Engineer: The chemistry of this site pulls two ways. Aromatic rings, prolines and short loop side chains ask for greasy cover, while acids, arginines and polar groups sit close by and punish a badly placed charge. The target is a putative hydroxyacid aldolase from Pseudomonadota, and the binder is a 72-residue minibinder. Here are both chains.

Target sequence: MLDNYAFWISTPNLDFLEIGANQGFKRVVCDIEHNGFSPDRREALVVAARAMGLEIFFKIEGPEPVWVQRALDLGVDGVVIPHCGRLADCAAALATSKFPPLGTRSYAAGRSARFQPPDPDYFARCNREVACLPMIETAEALDDIEAILGHECVDGVFVGPFDLALTRGRPTYAFTEADRTDIARIGDAAARAGKPWWIPAWTPPEQDFAARQGASVRVIAAEHQVLNAGFANVLSQLPKAKQEEAAG

Starting binder sequence: MTLAEKIEALFQREYPKFKAFAAVSSLGFSMLIQMFFQINVQKYEAANGDMTEEEQDEFGEFFAEFVAKNLR

In silico complex, binder last:
Amino acid sequence: MLDNYAFWISTPNLDFLEIGANQGFKRVVCDIEHNGFSPDRREALVVAARAMGLEIFFKIEGPEPVWVQRALDLGVDGVVIPHCGRLADCAAALATSKFPPLGTRSYAAGRSARFQPPDPDYFARCNREVACLPMIETAEALDDIEAILGHECVDGVFVGPFDLALTRGRPTYAFTEADRTDIARIGDAAARAGKPWWIPAWTPPEQDFAARQGASVRVIAAEHQVLNAGFANVLSQLPKAKQEEAAG
Amino acid sequence: MTLAEKIEALFQREYPKFKAFAAVSSLGFSMLIQMFFQINVQKYEAANGDMTEEEQDEFGEFFAEFVAKNLR
């Protein structure tokens, strides 16, 4: 049921990670870019996700090669690269995601290799299995979508609808017809390229739309949203008088 | 009530709660706005049933206008 879904965390909370895995999620995205995750906490998340059978993806700090390299050395299943403009603006980061001859990723004899000598297939296997997902979250990236999707190091794209709407001149993302048109354009381009695309879809209308457009992975549960909804549900079960106080 | 009237009443009811939370939250603006959108969609549909695509578009346009006037 949850094979095409992911959840989103903004804190290095191992309890929340495990609870998400227990619900049957197969994938998690960690928002490293906007949140302080110490190196030890990032490492703990990757180790825990592996033990739980979760695929773990980092939305990294930015489109610089150093951030790609650090995430991959921890053994993540993929990177989401924010703030991509045109292909030329992120090409170095994209190349860093793959070992030669495909890219420029350097080998680290550590966690990503499970502290074992690489077998003959290790580099090719990493290039196939570790995902490089540039975000489409700017008007420039949308304009350059075909070139980005055509890059041999790009395994798929990750839609960032909030920033996309802003750079497209809208006051916010609000799932308007204009927002949906931009998303459909990205989905159509990804389909033509034969590559998967990911999108956050926090509400049932967004989830239904993303499914109809063929989104490969839908991110449907953000940590803060889940916790807020959970507390709201608890409060809704209080006796009538207390419910009136909580609603006020 | 018209669709616009229901939406305006909802946003006016929810906005003070959101504003109070946002004032003390360390969450980034993008995540706060997405949370506000999600709460309002959830509450609207709980009270009124699932929106049609036309209603979703109108809801979104009103929400974007509300954000522009009150939050940006």
């Amino acid at each position: 049921m949850l094979d095409n879904y992911a959840f989103w965390i903004s804190t290095p909370n191992l309890d929340f990670l495990e609870i998400g895995a227990n619900q049957g999620f197969k994938r998690v995205v960690c928002d490293i870019e906007h949140n302080g995750f110490s190196p030890d906490r990032r490492e703990a998340l990757v180790v825990a996700a592996r033990a739980m059978g979760l695929e773990i993806f980092f939305k990294i700090e930015g489109p610089e090669p150093v951030w790609v390299q650090r995430a991959l050395d921890l053994g993540v299943d993929g990177v989401v690269i924010p703030h991509c403009g045109r292909l030329a603006d992120c090409a170095a980061a994209l190349a860093t995601s793959k070992f030669p001859p495909l890219g420029t990723r350097s080998y680290a004899a550590g966690r990503s290799a499970r502290f074992q000598p690489p077998d003959p297939d290790y580099f090719a296997r990493c290039n196939r299995e570790v995902a490089c997902l540039p975000m489409i979250e700017t008007a420039e990236a949308l304009d350059d979508i075909e070139a980005i999707l055509g890059h041999e190091c790009v395994d798929g794209v990750f839609v960032g609808p909030f920033d996309l709407a802003l750079t497209r001149g809208r006051p916010t993302y609000a799932f308007t017809e204009a927002d949906r048109t931009d998303i459909a354009r990205i989905g159509d381009a990804a389909a033509r390229a034969g590559k998967p695309w990911w999108i956050p879809a926090w509400t049932p209308p967004e989830q239904d739309f993303a499914a109809r457009q063929g989104a490969s992975v839908r991110v449907i549960a953000a940590e803060h949203q889940v916790l807020n909804a959970g507390f709201a549900n608890v409060l809704s079960q209080l006796p009538k008088a207390k419910q009136e106080e909580a609603a006020g | 009530m018209t669709l616009a009237e229901k939406i305006e009443a909802l946003f006016q009811r929810e906005y003070p709660k959101f504003k109070a939370f946002a004032a003390v939250s360390s969450l980034g603006f993008s995540m706060l706005i997405q949370m506000f959108f999600q709460i309002n969609v959830q509450k609207y549909e709980a009270a009124n049933g699932d929106m049609t695509e036309e209603e979703q578009d109108e809801f979104g346009e009103f929400f974007a206008e509300f954000v522009a006037k009150n939050l940006r």

Where does the binder start from, and how far can we trust the comparisons?

Analyst: Structures and outcomes here are all computed; nobody has measured binding, so every verdict is a prediction. In the starting model, the binder's helix 2 carries F29, S30 and I33 against the target's F162, Q34 against W202, and F37 and V41 around T203. Its helix 3 sets D57 beside E177 and R180, and F63 against T172 and A174. The starting design is the first baseline.

Engineer: First swap: E45M, on the binder's helix 2. Beneficial, detrimental or neutral?

Analyst: Beneficial, by prediction, so M45 joins the baseline. E45 rests on the target's P205; M45 reaches both P204 and P205. A likely reason is that a nonpolar side chain suits prolines better than a charged one. D57 loses its packing against E177, evidently at a tolerable price.

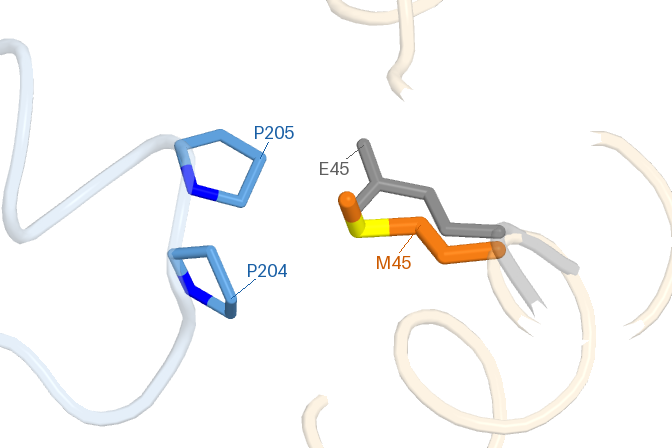
E45M beside target residues P204 and P205, with the old side chain in gray, the new one in orange and the target in blue. Each close-up shows one of several predicted models, with close polar atoms joined by dashes; the text counts only contacts that most of the models share.

Engineer: Next, a design with Q38A and M45F on helix 2 and E61Q on helix 3. True or false: it becomes a weaker binder?

Analyst: False; predicted binding barely shifts, and the baseline stays. Q38 covers W202 and T203 and touches Q225, while A38 only grazes all three. F45 loses steady contact with the prolines, and Q61 has a looser hold on T176 than E61. The contacts thin out without a matching penalty, and they don't explain why.

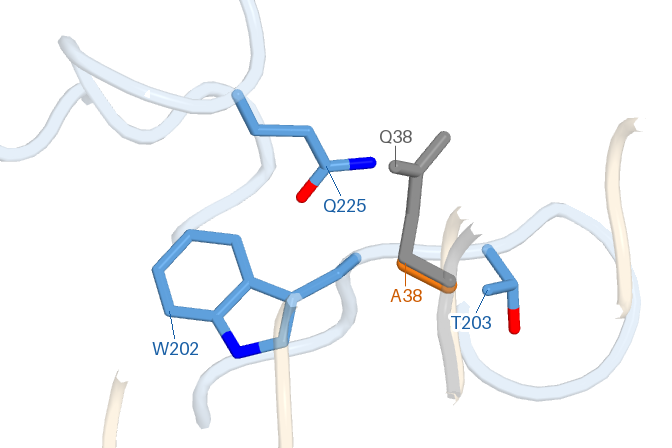
Q38A beside target residues W202, T203 and Q225.

Engineer: Q56Y alone, on helix 3. How does it compare with the baseline?

Analyst: It probably underperforms by a wide margin, so it is dropped. Q56 sits against P205. Y56 keeps that contact and adds F175 and a hydrogen bond to T203, yet helix 2 pays: M35 loses N228, F37 loses T203 and V41 loses P205. The larger side chain may be crowding its neighbors out.

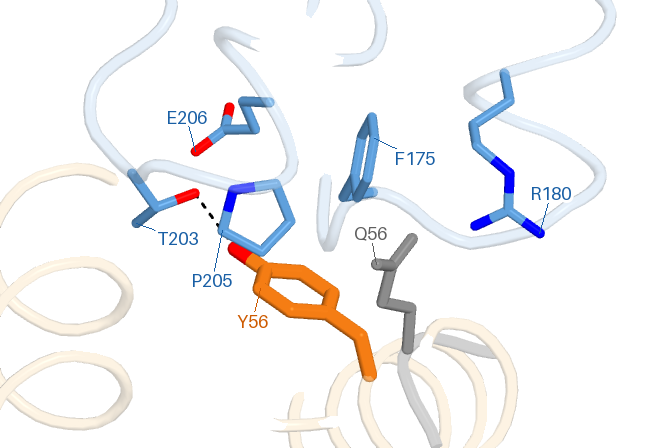
Q56Y beside target residues F175, R180, T203, P205 and E206.

Engineer: Now Q56Y again, with L27H in the loop before helix 2 and E61H on helix 3. Would this design lose its grip?

Analyst: Yes, its grip is predicted to loosen greatly, and the baseline holds. L27 covers H224, Q56 meets P205 and E61 lies on T176. The model gives no dependable placement for the replacements, so their contacts can't be read. Q56Y is costly by itself; what the two histidines add stays unknown.

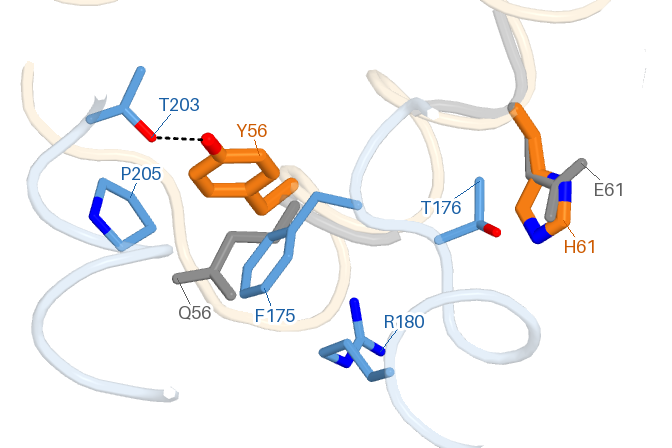
Q56Y and E61H beside target residues F175, T176, R180, T203 and P205.

Engineer: F29L and S30D on helix 2, with F63H on helix 3. Which label?

Analyst: Strongly detrimental, as predicted; none of the three is kept. F29 rests on F162, but L29 finds no steady partner. D30 still touches F162 but now sits near D163, another negative charge. H63 holds A174 and lets go of T172, and Q34 loses its packing on W202. Lost aromatic cover and the like charge may both contribute, but the design can't separate them.

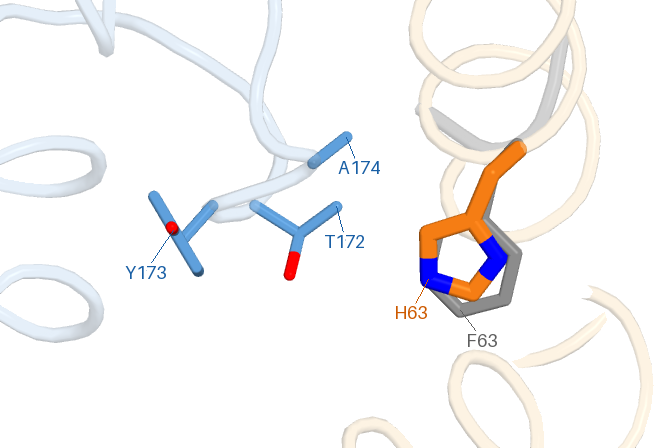
F63H beside target residues T172, Y173 and A174.

Engineer: F29R on helix 2, with D57I and F63T on helix 3. True or false: weaker?

Analyst: True, and much weaker by prediction, so the baseline is unchanged. F29 covers F162, and F63 covers T172 and A174. D57 forms a salt bridge with R180, despite sitting near the like charge of E177. Isoleucine cannot form that salt bridge, which may be part of the loss. The new side chains have no trustworthy positions, and no single swap can be blamed.

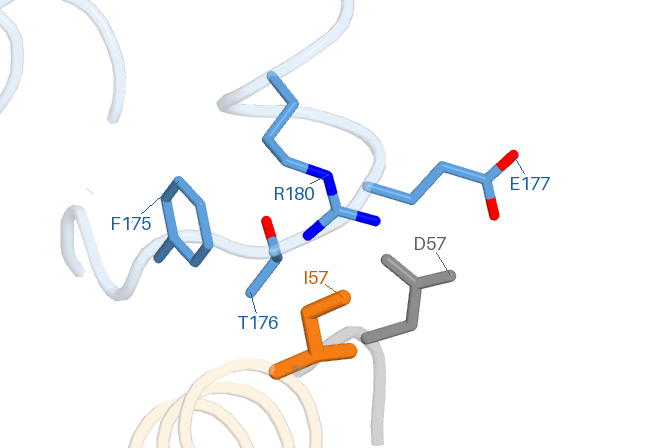
D57I beside target residues F175, T176, E177 and R180.

Engineer: V41T and M45E on helix 2, plus A64Q on helix 3. How does that measure up?

Analyst: It probably falls far short of the baseline, which stays. V41 packs against T203 and P205, M45 against P204 and P205, and A64 just grazes P171, T172 and A174. The modelled replacements are too uncertain to interpret. M45E does restore the charge that E45M removes, which may hurt beside the prolines.

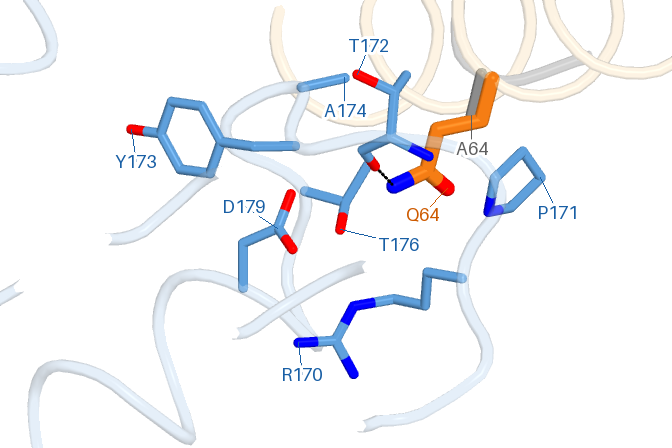
A64Q beside target residues R170, P171, T172, Y173, A174, T176 and D179.

Engineer: M45E once more, this time with G28P in the loop and I39T on helix 2. Does the grip loosen?

Analyst: Yes, and by a large predicted margin; the baseline stands. E45 keeps only a faint touch on P205. P28 meets nothing steadily, as G28 did, and T39 gives up I39's slight contact with N228. Farther off, F29 loses F162, Q34 loses its packing on W202 and F37 loses T203, while D57 gains packing on E177. The damage spreads well beyond position 45, so the glutamate can't take all the blame.

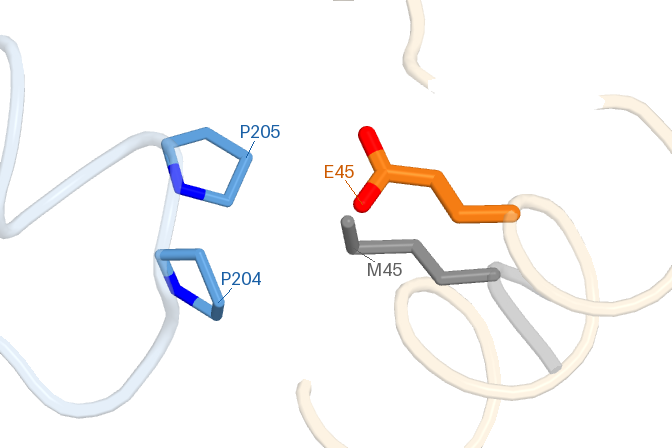
M45E beside target residues P204 and P205.

Engineer: M45L on helix 2, with G60A and E61D on helix 3?

Analyst: Label it strongly detrimental, again as a prediction, and leave the baseline alone. L45 keeps P204 but loses P205. A60 settles on T176, where G60 has only a light touch, while the shorter D61 nearly loses that same threonine. These changes are modest next to the size of the drop, so the contacts don't fully explain it.

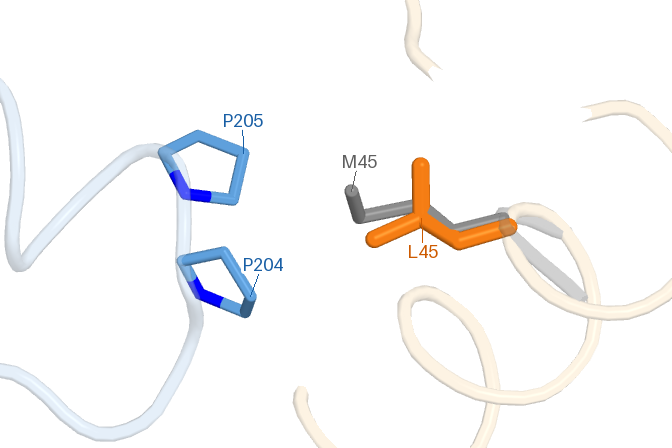
M45L beside target residues P204 and P205.

Engineer: M35L on helix 2, with G60T and F63M on helix 3. True or false: this one binds more weakly?

Analyst: True, far more weakly by prediction, and the baseline remains. M35 lies against Q225 and N228, G60 brushes A174 and T176, and F63 covers T172 and A174. The model can't place the new side chains reliably. Swapping F63 gives up an aromatic ring, but its share of the loss is unresolved.

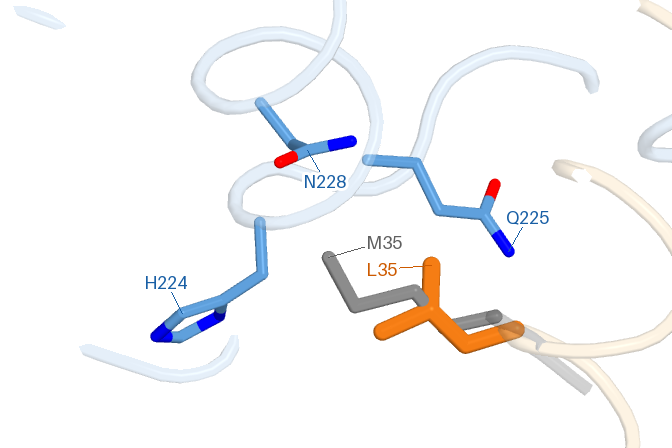
M35L, laid onto the earlier design's pose, beside target residues H224, Q225 and N228.

Engineer: V24T at helix 1, S26D in the following loop and E61Q on helix 3. Against the baseline?

Analyst: It probably outperforms it, so all three swaps carry forward. Positions 24 and 26 touch no target residue steadily before or after, and Q61 stays on T176 as E61 does. D57 gains packing on E177 but loses its salt bridge with R180, and M45 lets go of P204. The contacts don't account for the gain, and no swap earns the credit alone.

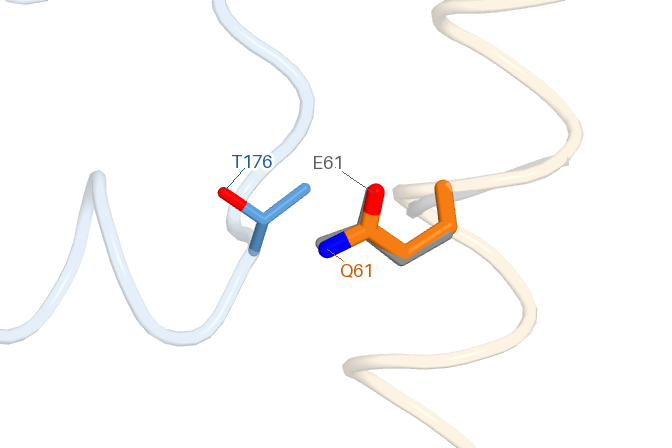
E61Q beside target residue T176.

Engineer: A64R alone, on helix 3. Would the design lose grip?

Analyst: Yes, its grip is predicted to loosen, though not drastically, so A64 stays. On paper R64 gains plenty: packing on R170, P171, A174 and T176, hydrogen bonds to T176 and to the backbone of T172, and a salt bridge with D179. D57 also regains its salt bridge with R180. Against that, R64 sits near the like charge of R170, which may be part of the cost.

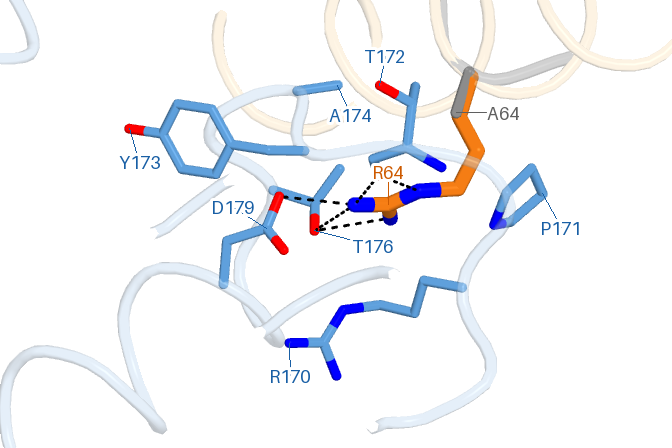
A64R beside target residues R170, P171, T172, Y173, A174, T176 and D179.

Engineer: E8Q on helix 1, Q38A on helix 2 and Q56L on helix 3. Which label?

Analyst: Beneficial, by prediction, and all three enter the baseline. Position 8 has no steady target contact either way. A38 only skims W202, T203 and Q225, where Q38 packs on the first two. L56 keeps P205, and a nonpolar side chain plausibly suits that proline. M31 gains A222, while Q34 loses F162 and F37 loses T203. The credit belongs to the set.

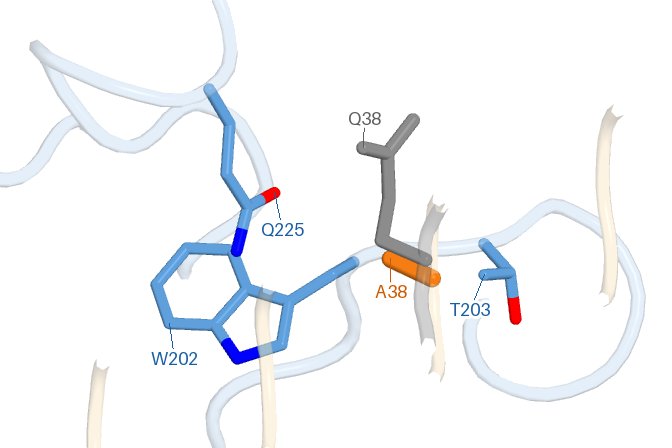
Q38A beside target residues W202, T203 and Q225.

Engineer: V41S on helix 2, with E53Q and L56M on helix 3. True or false: weaker?

Analyst: True, much weaker by prediction, so the baseline stays. S41 loses P205 and only brushes T203. Q53 gives up E53's salt bridge with R212, as an uncharged side chain must. M56 keeps P205 and adds F175. D57 trades its hydrogen bond to E177's backbone for a salt bridge with R180, and M35 loses N228. The losses at 41 and 53 are plausible causes, but they arrive together.

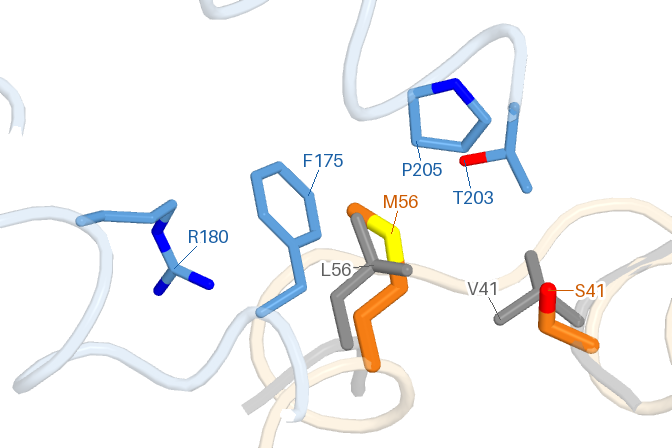
V41S and L56M beside target residues F175, R180, T203 and P205.

Engineer: L27N in the loop, A38T on helix 2 and A64Y on helix 3. How does it compare?

Analyst: It probably underperforms badly, and nothing carries over. L27 covers H224, A38 skims W202, T203 and Q225, and A64 sits on P171. The replacements have no reliable modelled positions. Asparagine is more polar than leucine and tyrosine far bulkier than alanine; either could matter, but the design doesn't say which.

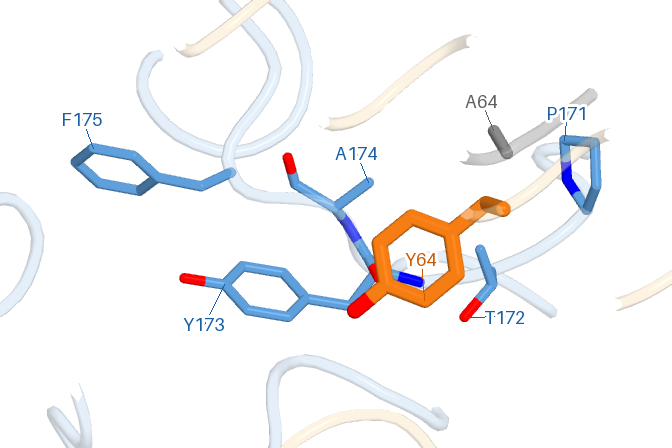
A64Y, laid onto the earlier design's pose, beside target residues P171, T172, Y173, A174 and F175.

Engineer: G28S in the loop, with M35L and N48Y on helix 2. Does the grip slip?

Analyst: No, its predicted grip stays about the same, so the baseline stays too. S28 settles on H34, which G28 only brushes. L35 keeps Q225 but loses H224 and N228, and M31 loses W202 and A222. Y48, like N48, meets no target residue steadily. The S28 contact may offset some losses, but that is a guess.

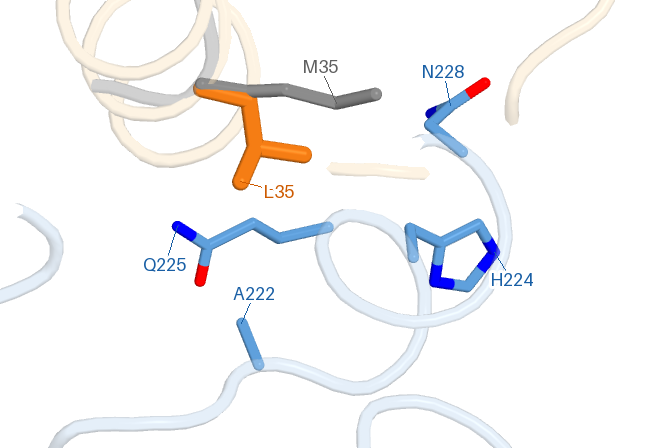
M35L beside target residues A222, H224, Q225 and N228.

Engineer: M31I and M45F on helix 2, with L56K on helix 3. Beneficial, detrimental or neutral?

Analyst: Strongly detrimental, as predicted, and the baseline holds. M31 spans W8, W202 and A222, while M45 and L56 both rest on P205. The new side chains can't be placed with confidence. K56 puts a charge where a nonpolar side chain meets proline, a plausible cost, though the three effects can't be separated.

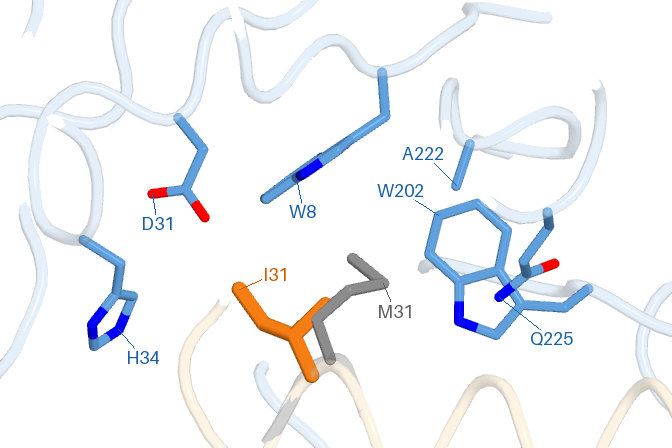
M31I, laid onto the earlier design's pose, beside target residues W8, D31, H34, W202, A222 and Q225.

Engineer: A47E alone, on helix 2. True or false: it weakens the binder?

Analyst: False; predicted binding barely shifts, and A47 stays. Neither A47 nor E47 has a steady target contact, which may be why the added charge matters so little. M31 does lose A222.

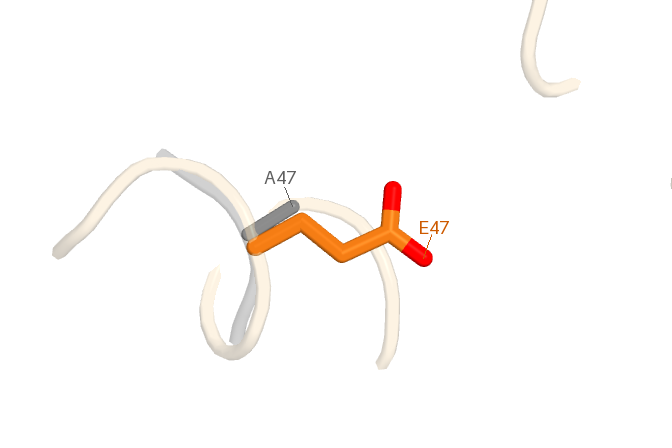
A47E, with no target residue close enough to be drawn.

Engineer: So which design stands as the best overall?

Analyst: The one that adds E8Q, Q38A and Q56L to the earlier gains. Relative to the start it carries E8Q, V24T, S26D, Q38A, E45M, Q56L and E61Q, and it is predicted to be far better.

Final binder sequence: MTLAEKIQALFQREYPKFKAFAATSDLGFSMLIQMFFAINVQKYMAANGDMTEEELDEFGQFFAEFVAKNLR

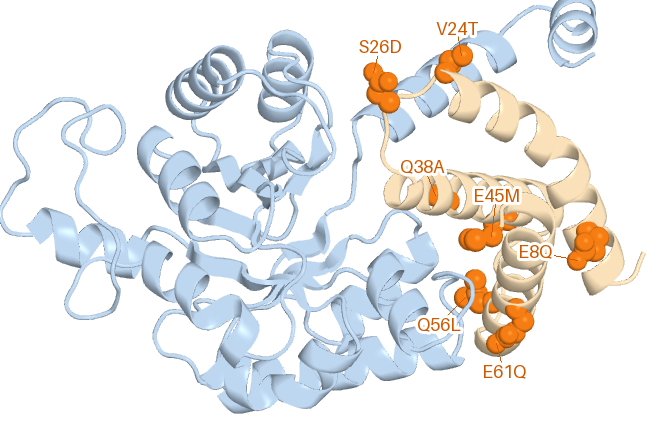
The whole final complex, with the target in pale blue, the binder in pale orange and the side chains that differ from the start as orange spheres.

Engineer: What does this target want from a binder?

Analyst: The predictions favor a greasy helix 2. F29, S30 and I33 cover F162; M31 reaches W8, W202 and A222; Q34 packs on W202 and hydrogen-bonds to it; V41 meets T203 and P205. At 45, methionine beats glutamate in a direct comparison. Phenylalanine there appears in one neutral set and one poor one, so it stays open. M35 touches H224, Q225 and N228, but leucine is tolerated in one set.

On helix 3, the predictions favor a nonpolar side chain of moderate size at 56, against P205. Leucine sits in a winning set, while tyrosine alone is costly. They also favor keeping F63 on T172 and A174, since every set that replaces it fares far worse, though never in isolation. Small A64 suits P171: arginine alone is worse, and the sets with glutamine or tyrosine do badly. D57 beside E177 and R180, and E53 paired with R212, look worth keeping on thinner evidence.

What to avoid is charge against the prolines, bulk at 56 or 64, and trusting a longer contact list by itself: Q56Y and A64R both gain contacts and are still predicted to bind less well.